Tuning a nanobody against an SRA1/Sec31 domain

The target was an SRA1/Sec31 domain-containing protein from the fabid plants, possibly just one domain of it. The nanobody's site was a mostly helical surface that mixed hydrophobic and polar side chains, together with a short stretch of loop.

Target sequence: MSHQKSVITTLTRLFNETSEALGGARANPGKKREIEDNSRKIGALFAKLNSGDISRNAADKLVQLCQALDNGDFGTALQIQVLLTTSEWDECNFWLATLKRMIKTRQNVRL

Starting nanobody: QVQLVETGGGLVQAGGSLRLSCATSGFSIRFYVMGWYRQAPGKERELVASIINENVAFYADSVKGRFTISRDNAKNTISLEMNSLKPDDTAVYYCNIPQGSPSGPKNWGQGTQVTVSS

Co-folded model of the target and the binder:
């Protein structure tokens, strides 16, 4: 089991759950544009994971972030997103804000 | 509501090729990661490939380099091109949304049988 597979699995779930929360096909035009932006940004992260073009430090933090998401611990996930922002910005900035937005969207629809 | 119709399966000799297609209705694929799955007799259904957008896909190790997933959001279809087929690829193939969707297993189609003979 690789870091790549676990991160992709968890973030796929987050993406699909976020798309559903935004309304999916019934979303207003603004929400549809948000889903499409999420797809582009998270797709870029997936492409880097597929090619191995990600530093050990960023990969380790992503694994920890995804573990928190799997446990429903959105607070810890957001704290780790801040760590990625402060310590891995140059590598990760393209998708970091999108990741934060998706986590917050998912957090706001929990039980 | 959501309907998934898989086609393109058949009997093929090892080394052969097949192209599977999944027509979806009641659901717009453009807003979701979509996947192809397979289930051999007596085994659990497993993810074969998934695709987040037209340019980015993920593959199980057992099919990397041999299978290509693609999507056409305008036609609401997902395809799986299978090359260099092996007897171990014999299974019923299904398309669906990866795990974590409310539309999970109860939205499975009938699937399409792929049989690879030696």
């Amino acid at each position: 089991m690789s870091h790549q597979k676990s991160v992709i699995t968890t973030l796929t779930r987050l993406f699909n759950e976020t798309s559903e929360a935004l309304g999916g096909a019934r979303a207003n035009p603004g929400k549809k544009r948000e889903i499409e932006d999420n797809s582009r940004k998270i797709g870029a992260l997936f492409a880097k994971l597929n090619s191995g073009d990600i530093s050990r430090n960023a990969a380790d933090k992503l694994v920890q972030l995804c573990q928190a998401l799997d446990n429903g611990d959105f607070g810890t996930a957001l704290q780790i997103q801040v760590l990625l922002t402060t310590s891995e910005w140059d590598e990760c900035n393209f998708w970091l804000a999108t990741l934060k937005r998706m986590i917050k969207t998912r957090q706001n629809v929990r039980l | 509501q959501v309907q998934l119709v898989e086609t393109g399966g058949g009997l093929v000799q090892a080394g052969g090729s097949l192209r599977l297609s999944c027509a979806t209705s009641g659901f717009s694929i453009r807003f979701y990661v979509m996947g192809w799955y397979r289930q051999a007799p007596g085994k659990e259904r497993e993810l074969v490939a998934s695709i987040i957008n037209e340019n980015v896909a993920f593959y199980a190790d057992s099919v990397k380099g041999r299978f290509t997933i693609s999507r056409d959001n305008a036609k609401n279809t997902i395809s799986l091109e299978m090359n260099s087929l092996k007897p171990d690829d014999t299974a019923v193939y299904y398309c669906n949304i990866p795990q974590g969707s409310p539309s999970g297993p109860k939205n499975w189609g009938q699937g399409t049988q792929v049989t690879v003979s030696s």

All structures and effects described here were predicted, and none was measured. Numbering runs sequentially along each chain and follows no antibody scheme.

At the start, the nanobody's CDR1 lay against target residues from Thr12 to Ile35. CDR2 met Phe15, the stretch from Ser39 to Asn50 and the target's N-terminal end, while CDR3 rested against target Thr12. Each candidate was made from the best design so far, the parent, and compared with it. Mutations were carried forward only where I say so.

The first candidate was V33L, in CDR1. Val33 sat against target Thr12 and Phe15, and its backbone hydrogen-bonded to target Asn16. The result was a large predicted loss. Leucine kept only the Thr12 contact, which suggests that the longer side chain did not fit and pushed the backbone away from its partner.

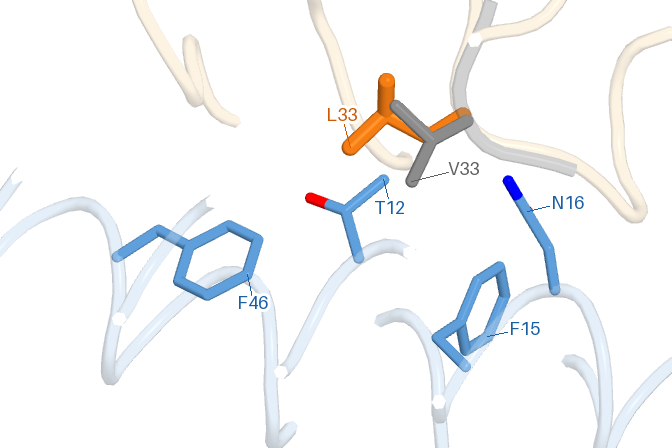
V33L beside target Thr12, Phe15 and Asn16, with the old side chain in gray, the new one in orange and target residues in blue. Throughout, dashed lines are the polar contacts of just the one model drawn; the text goes by what most predictions agree on, which may be fewer bonds.

V56F and F58W came together in CDR2, where Val56 touched target Gly43 and Phe58 lay on target Gln4, Lys5 and Ile8. The pair was expected to reduce affinity. Phe56 spread over target Gly43, Ala44 and Ala47, and Trp58 met Lys5, Ile8 and Asn50. Binder Gln99 also reached target Arg13, but binder Ile52 lost target Phe46. The larger rings may have added surface at the expense of existing hydrophobic packing.

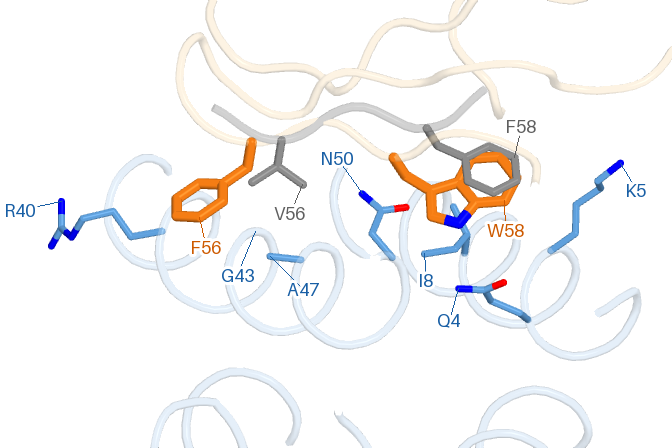
V56F and F58W with target Lys5, Ile8, Gly43, Ala47 and Asn50.

V33T replaced the valine on target Thr12 and Phe15 with a polar residue of nearly the same shape. It was predicted to diminish binding. Thr33 kept Thr12 and the backbone bond to Asn16 but lost Phe15. Binder Phe31 picked up target Glu36, and binder Ile52 traded its contact with target Gly43 for a backbone bond to Ser39. A hydroxyl probably made a poorer neighbor for the Phe15 ring than a methyl had.

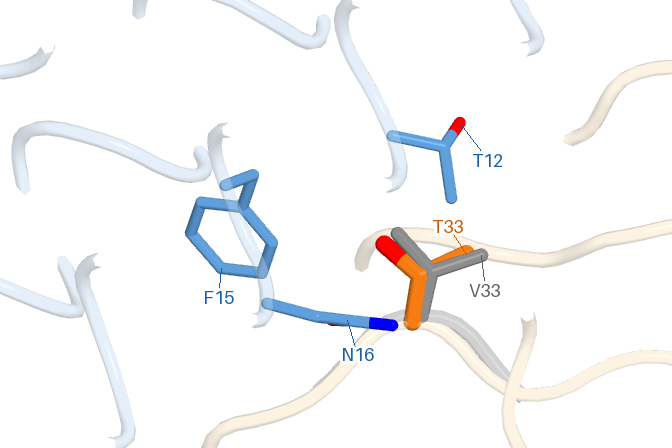
V33T next to target Thr12, Phe15 and Asn16.

S28T added a methyl to a CDR1 serine that only grazed target Ala25. Predicted binding was essentially unchanged, and the serine stayed. Thr28 did settle against Ala25, but so small a contact at the rim apparently counted for little.

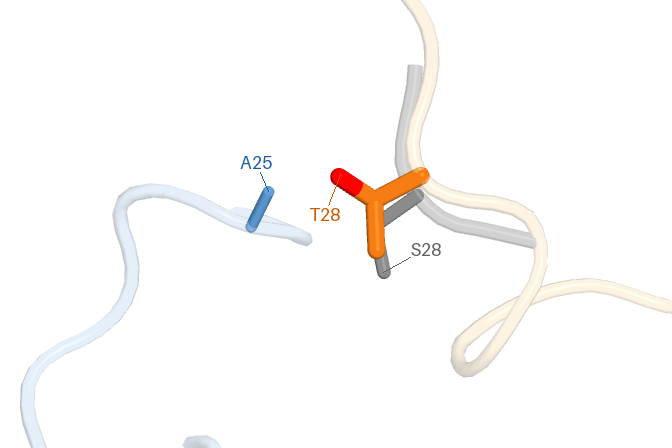
S28T beside target Ala25.

Next, V33H was combined with G100Y. Val33 rested on target Thr12 and Phe15, whereas Gly100 in CDR3 just brushed target Arg13 and Glu17. A large predicted loss followed, and the nanobody could not be placed reliably on the target. A bulky, polar histidine would plausibly suit position 33 badly, though its effect could not be separated from the tyrosine's.

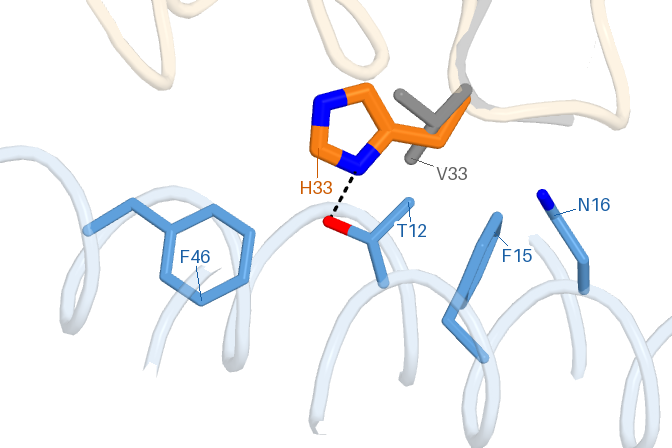
V33H with target Thr12, Phe15, Asn16 and Phe46.

I52W and G100E changed that same lightly engaged glycine along with Ile52, a CDR2 residue nestled among target Phe15, Ile42, Gly43 and Phe46. This candidate was expected to reduce affinity sharply. No dependable binding geometry emerged. Tryptophan may have been too large for the patch, and glutamate may have been repelled by target Glu17.

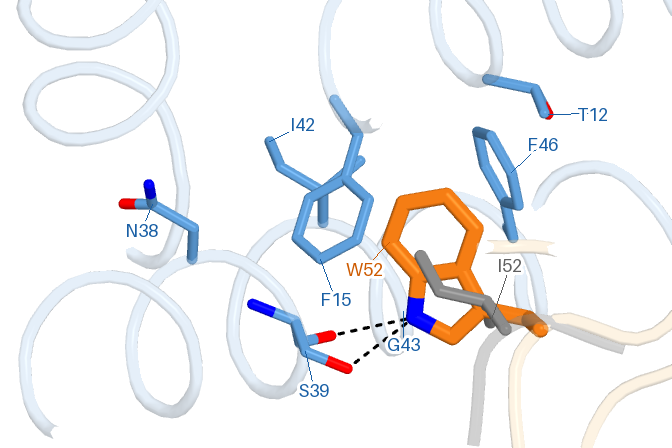
I52W among target Phe15, Ile42, Gly43 and Phe46.

Y32W was paired with V33T. Tyr32 lay along target Asn16 and Ser19 and hydrogen-bonded to Glu20, next to the valine on target Thr12 and Phe15. The predicted loss was large, and the complex was too uncertain for contacts to be read. Since V33T alone had cost less, tryptophan probably added to the damage, perhaps through its bulk or the missing hydroxyl.

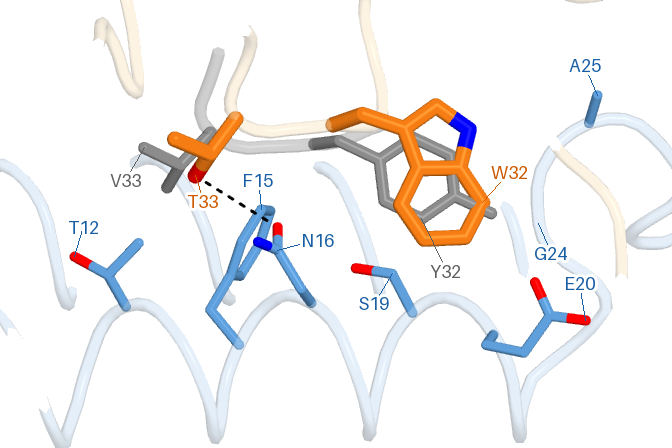
Y32W and V33T with target Thr12, Phe15, Asn16, Ser19 and Glu20.

Y32F with F58K removed the hydroxyl that bonded to target Glu20 and the ring that covered target Gln4, Lys5 and Ile8. Together they were predicted to diminish binding greatly. The nanobody's position was left in doubt, but chemistry offered two possible reasons: phenylalanine cannot make tyrosine's hydrogen bond, and the new lysine would bring a positive charge near target Lys5.

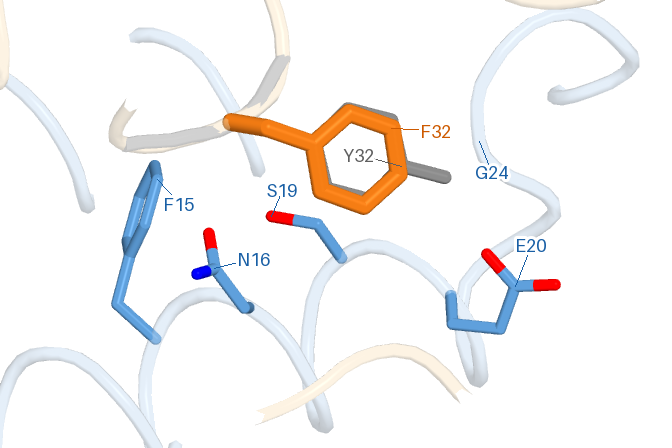
Y32F near target Asn16, Ser19 and Glu20.

Y32R and F58L altered the same two residues, the tyrosine at target Glu20 and the phenylalanine at target Ile8. This gave a large predicted loss, with no trustworthy model of the complex. Arginine could in principle pair with Glu20, but a flexible charged chain may be a poor substitute for a flat ring. The leucine could also have contributed.

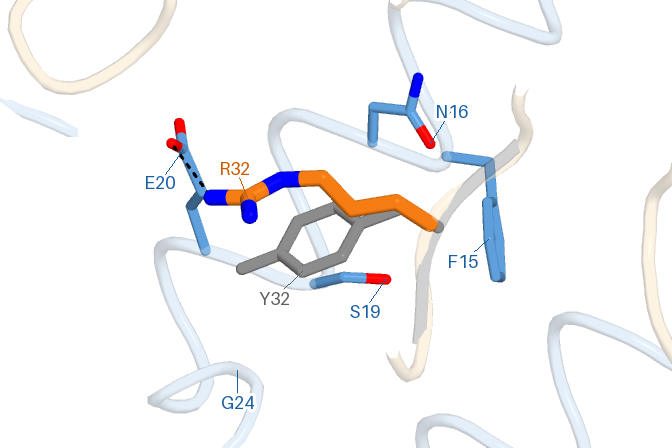
Y32R with target Asn16, Ser19 and Glu20.

In the candidate carrying R30K and I52R, one mutation fell on a CDR1 arginine that scarcely reached target Glu36, the other on the isoleucine against target Phe15, Ile42, Gly43 and Phe46. Expected affinity fell steeply, and no binding mode could be assigned with confidence. A charge in a hydrophobic patch seemed a likelier cause than the conservative swap at the edge, though neither was tried alone.

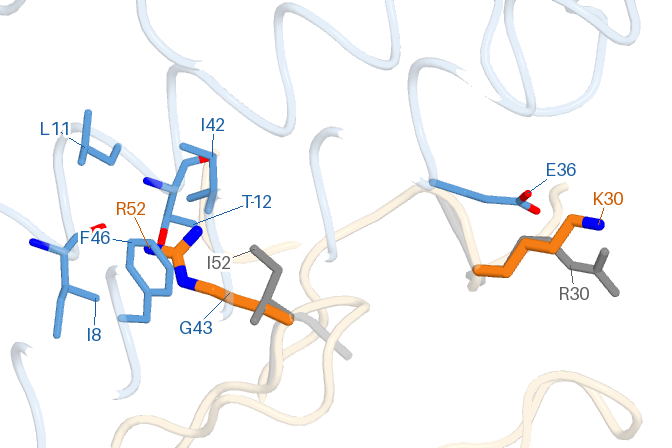
I52R and R30K, with the variant laid onto the parent's pose, near target Glu36, Ile42, Gly43 and Phe46.

V33G and A57V removed the side chain on target Thr12 and Phe15 and enlarged a CDR2 alanine whose backbone bonded to target Asn50. The outcome was a large predicted loss. Both positions kept their backbone hydrogen bonds, but Gly33 had none of the valine's packing, and binder Ile52 lost target Gly43. The backbone bonds apparently could not make up for an empty space beside Phe15.

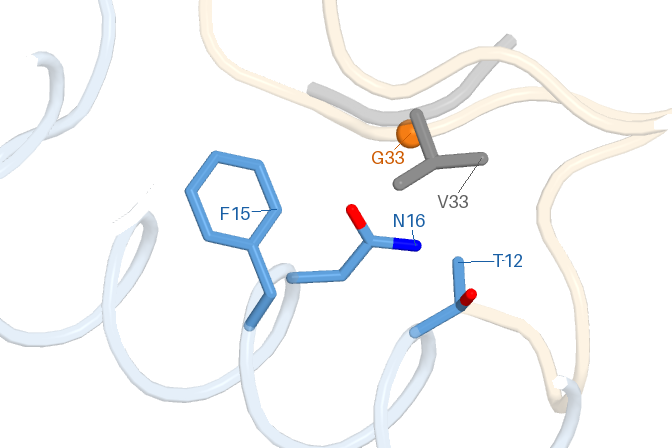
V33G beside target Thr12, Phe15 and Asn16.

I52Y and G100Y put tyrosines in place of the isoleucine on the target's Phe15 patch and the glycine skimming target Arg13 and Glu17. They were predicted to diminish binding severely. Yet Tyr100 lay against target Thr10, Arg13, Leu14 and Glu17, and CDR3 gained hydrogen bonds to Thr10, Asn16 and Glu17. Meanwhile Tyr52 touched target Ser39 but lost Phe15 and Ile42, binder Asn53 lost its bond to Ser39, and binder Val56 left target Gly43. The new CDR3 contacts seemingly did not pay for a disturbed CDR2.

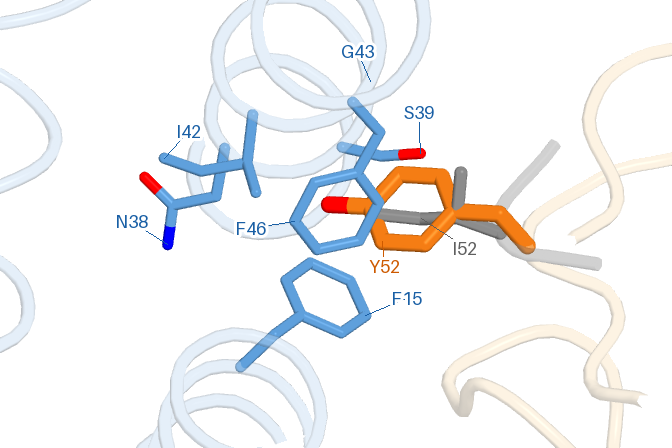
I52Y with target Phe15, Ser39, Ile42, Gly43 and Phe46.

F31Y arrived with Q99P. Phe31 in CDR1 lay against target Gly24, Ala25, Lys32 and Ile35, with a backbone bond to Ser19, while Gln99 in CDR3 hardly met target Arg13. The pair was expected to enhance affinity and became the parent. Tyr31 kept the same partners and Pro99 only brushed target Arg13 and Asn16, so the contacts did not explain the gain. The hydroxyl may have suited a partly exposed spot, or proline may have stiffened CDR3.

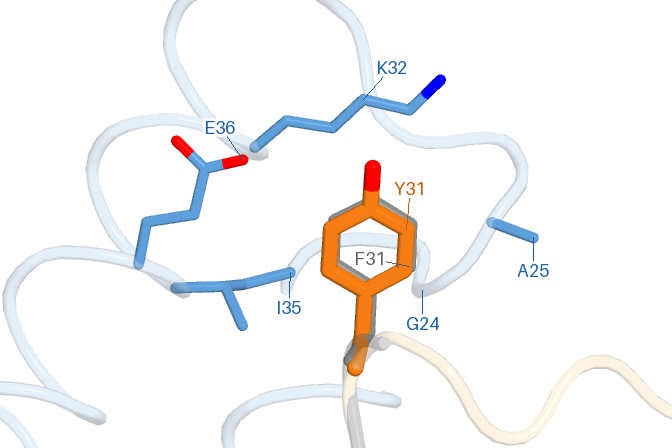
F31Y among target Gly24, Ala25, Lys32 and Ile35.

Y31T then put threonine in place of the ring that spanned target Gly24, Ala25, Lys32 and Ile35. It brought a large predicted loss. Thr31 retained Gly24, Ile35 and the backbone bond to Ser19 but no longer reached Ala25 or Lys32. Although binder Gly100 gained a backbone bond with target Glu17, the breadth of an aromatic ring appeared to matter more.

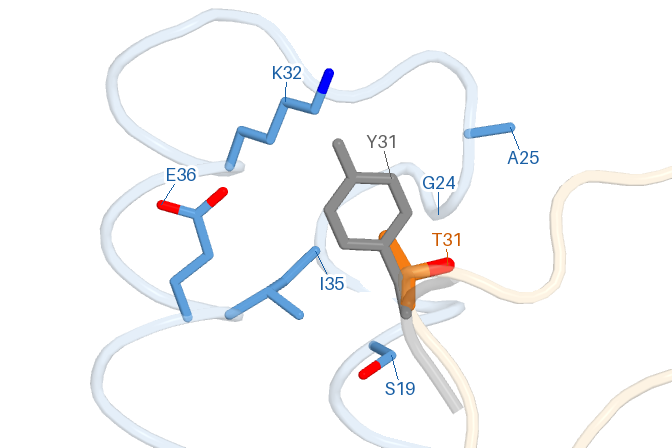
Y31T with target Ser19, Gly24, Ala25, Lys32 and Ile35.

F58I and P98A followed. In this parent, Phe58 touched target Lys5, Ile8 and Asn50, and Pro98 in CDR3 made only glancing contact with target Asn16. The combination was predicted to boost binding, and both mutations were kept. Ile58 fitted against target Ile8, Phe46 and Asn50, and the Ala98 backbone hydrogen-bonded to Asn16. Binder Val33 gained packing against Asn16 and binder Asp61 formed a salt bridge with target Lys5, though binder Val56 lost a contact with target Ala47. Isoleucine may have suited the space by Phe46, while alanine has the backbone NH that proline lacks. Either could have helped.

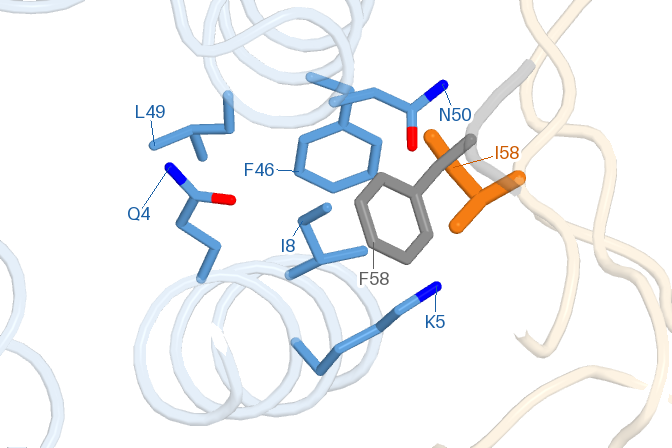
F58I beside target Lys5, Ile8, Phe46 and Asn50.

I52K exchanged the CDR2 isoleucine, now in contact with target Phe15, Ser39, Ile42, Gly43 and Phe46, for lysine. A large predicted loss resulted, and the model gave no reliable placement for the nanobody. This single mutation supported what I52R had suggested, that burying a charge in this hydrophobic patch was probably costly.

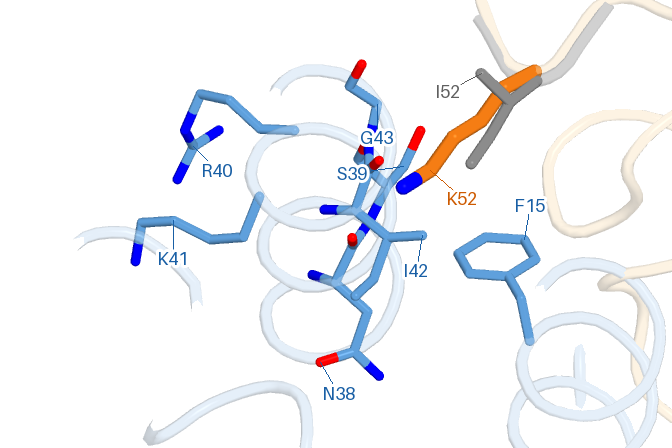
I52K, with the variant laid onto the parent's pose, near target Phe15, Ser39, Ile42 and Gly43.

Y31E and V56T replaced the tyrosine on the target's Gly24 and Ala25 loop and the valine on target Gly43. This candidate was expected to reduce affinity greatly. The nanobody was modelled in a different orientation, with Glu31 just grazing target Ala47 and Asn50 and Thr56 on target Lys5. As with Y31T, losing the ring may have removed an anchor.

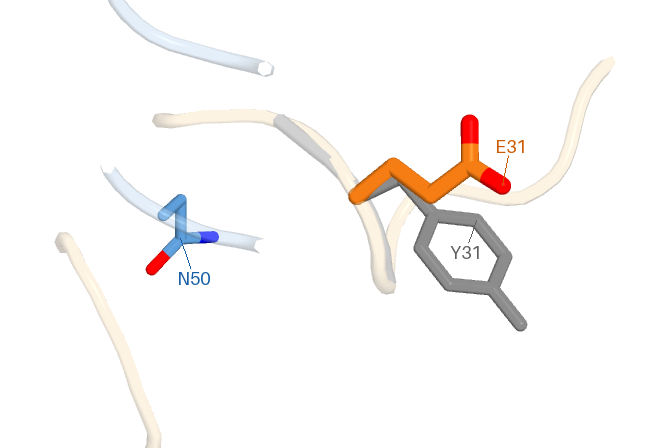
Y31E, with the parent laid onto the new pose, beside target Asn50.

V56I and I58L were two conservative swaps in CDR2, at the valine on target Gly43 and the isoleucine against target Ile8, Phe46 and Asn50. They were predicted to diminish binding sharply. Both new residues kept the same partners, so the contacts offered no explanation. Extra bulk at 56 or altered branching at 58 may have spoiled a close fit.

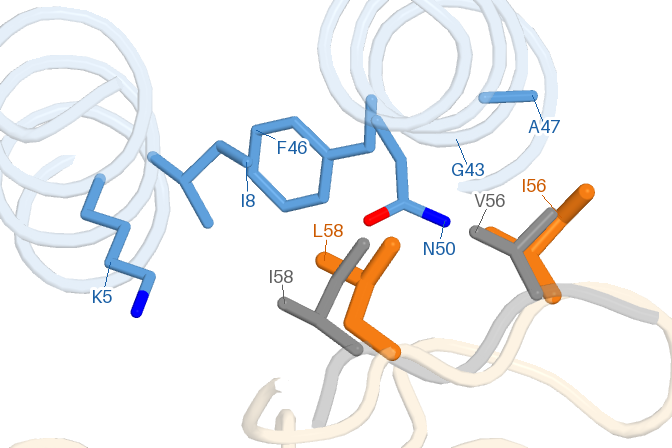
V56I and I58L with target Ile8, Gly43, Phe46 and Asn50.

V56T on its own replaced one methyl of the valine on target Gly43 with a hydroxyl. It gave a predicted gain and was carried forward. Thr56 still rested on Gly43, and the new contacts appeared in CDR3: the backbones of binder Pro99 and Gly100 hydrogen-bonded to target Asn16 and Glu17, respectively, and binder Pro102 settled against target Glu20. Threonine may have let the nanobody seat itself a little differently. The result also pointed to Y31E as the likely culprit in the earlier pairing.

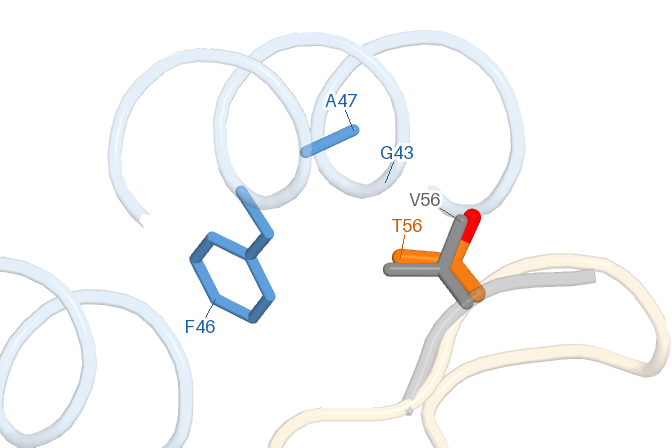
V56T with target Gly43, Phe46 and Ala47.

The best design overall carried F31Y, V56T, F58I, P98A and Q99P. It showed a large predicted gain over the starting nanobody, and its interface was modelled with confidence.

Final nanobody: QVQLVETGGGLVQAGGSLRLSCATSGFSIRYYVMGWYRQAPGKERELVASIINENTAIYADSVKGRFTISRDNAKNTISLEMNSLKPDDTAVYYCNIAPGSPSGPKNWGQGTQVTVSS

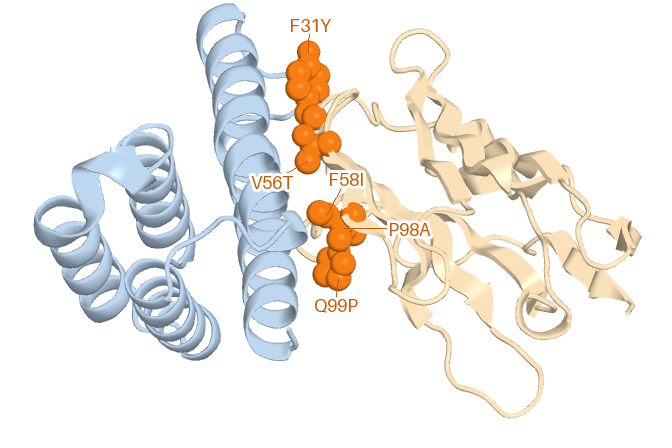
The whole final complex, with the target in pale blue, the nanobody in pale orange and the side chains that differ from the start as orange spheres.

Taken together, the predictions favored compact, branched hydrophobic side chains at the center of this site: binder Val33 against target Thr12 and Phe15, and binder Ile52 among target Phe15, Ile42 and Phe46. Ile58 appeared to extend that packing toward target Ile8. In CDR1 they favored an aromatic ring at 31 across target Gly24, Ala25, Lys32 and Ile35, and probably tyrosine at 32 for its hydrogen bond to target Glu20, although that position was never changed alone. Around this core, they preferred a small threonine at 56 over target Gly43 and a CDR3 whose backbone could bond to target Asn16 and Glu17.

The predictions argued against charges or large rings at 52, against making 33 larger, smaller or more polar, and against giving up the ring at 31. Candidates with more bulk at 56 also fared poorly, though always alongside a change at 58. Extra contacts at the edge were not expected to make up for lost packing on the target's Phe15 and Phe46 patch.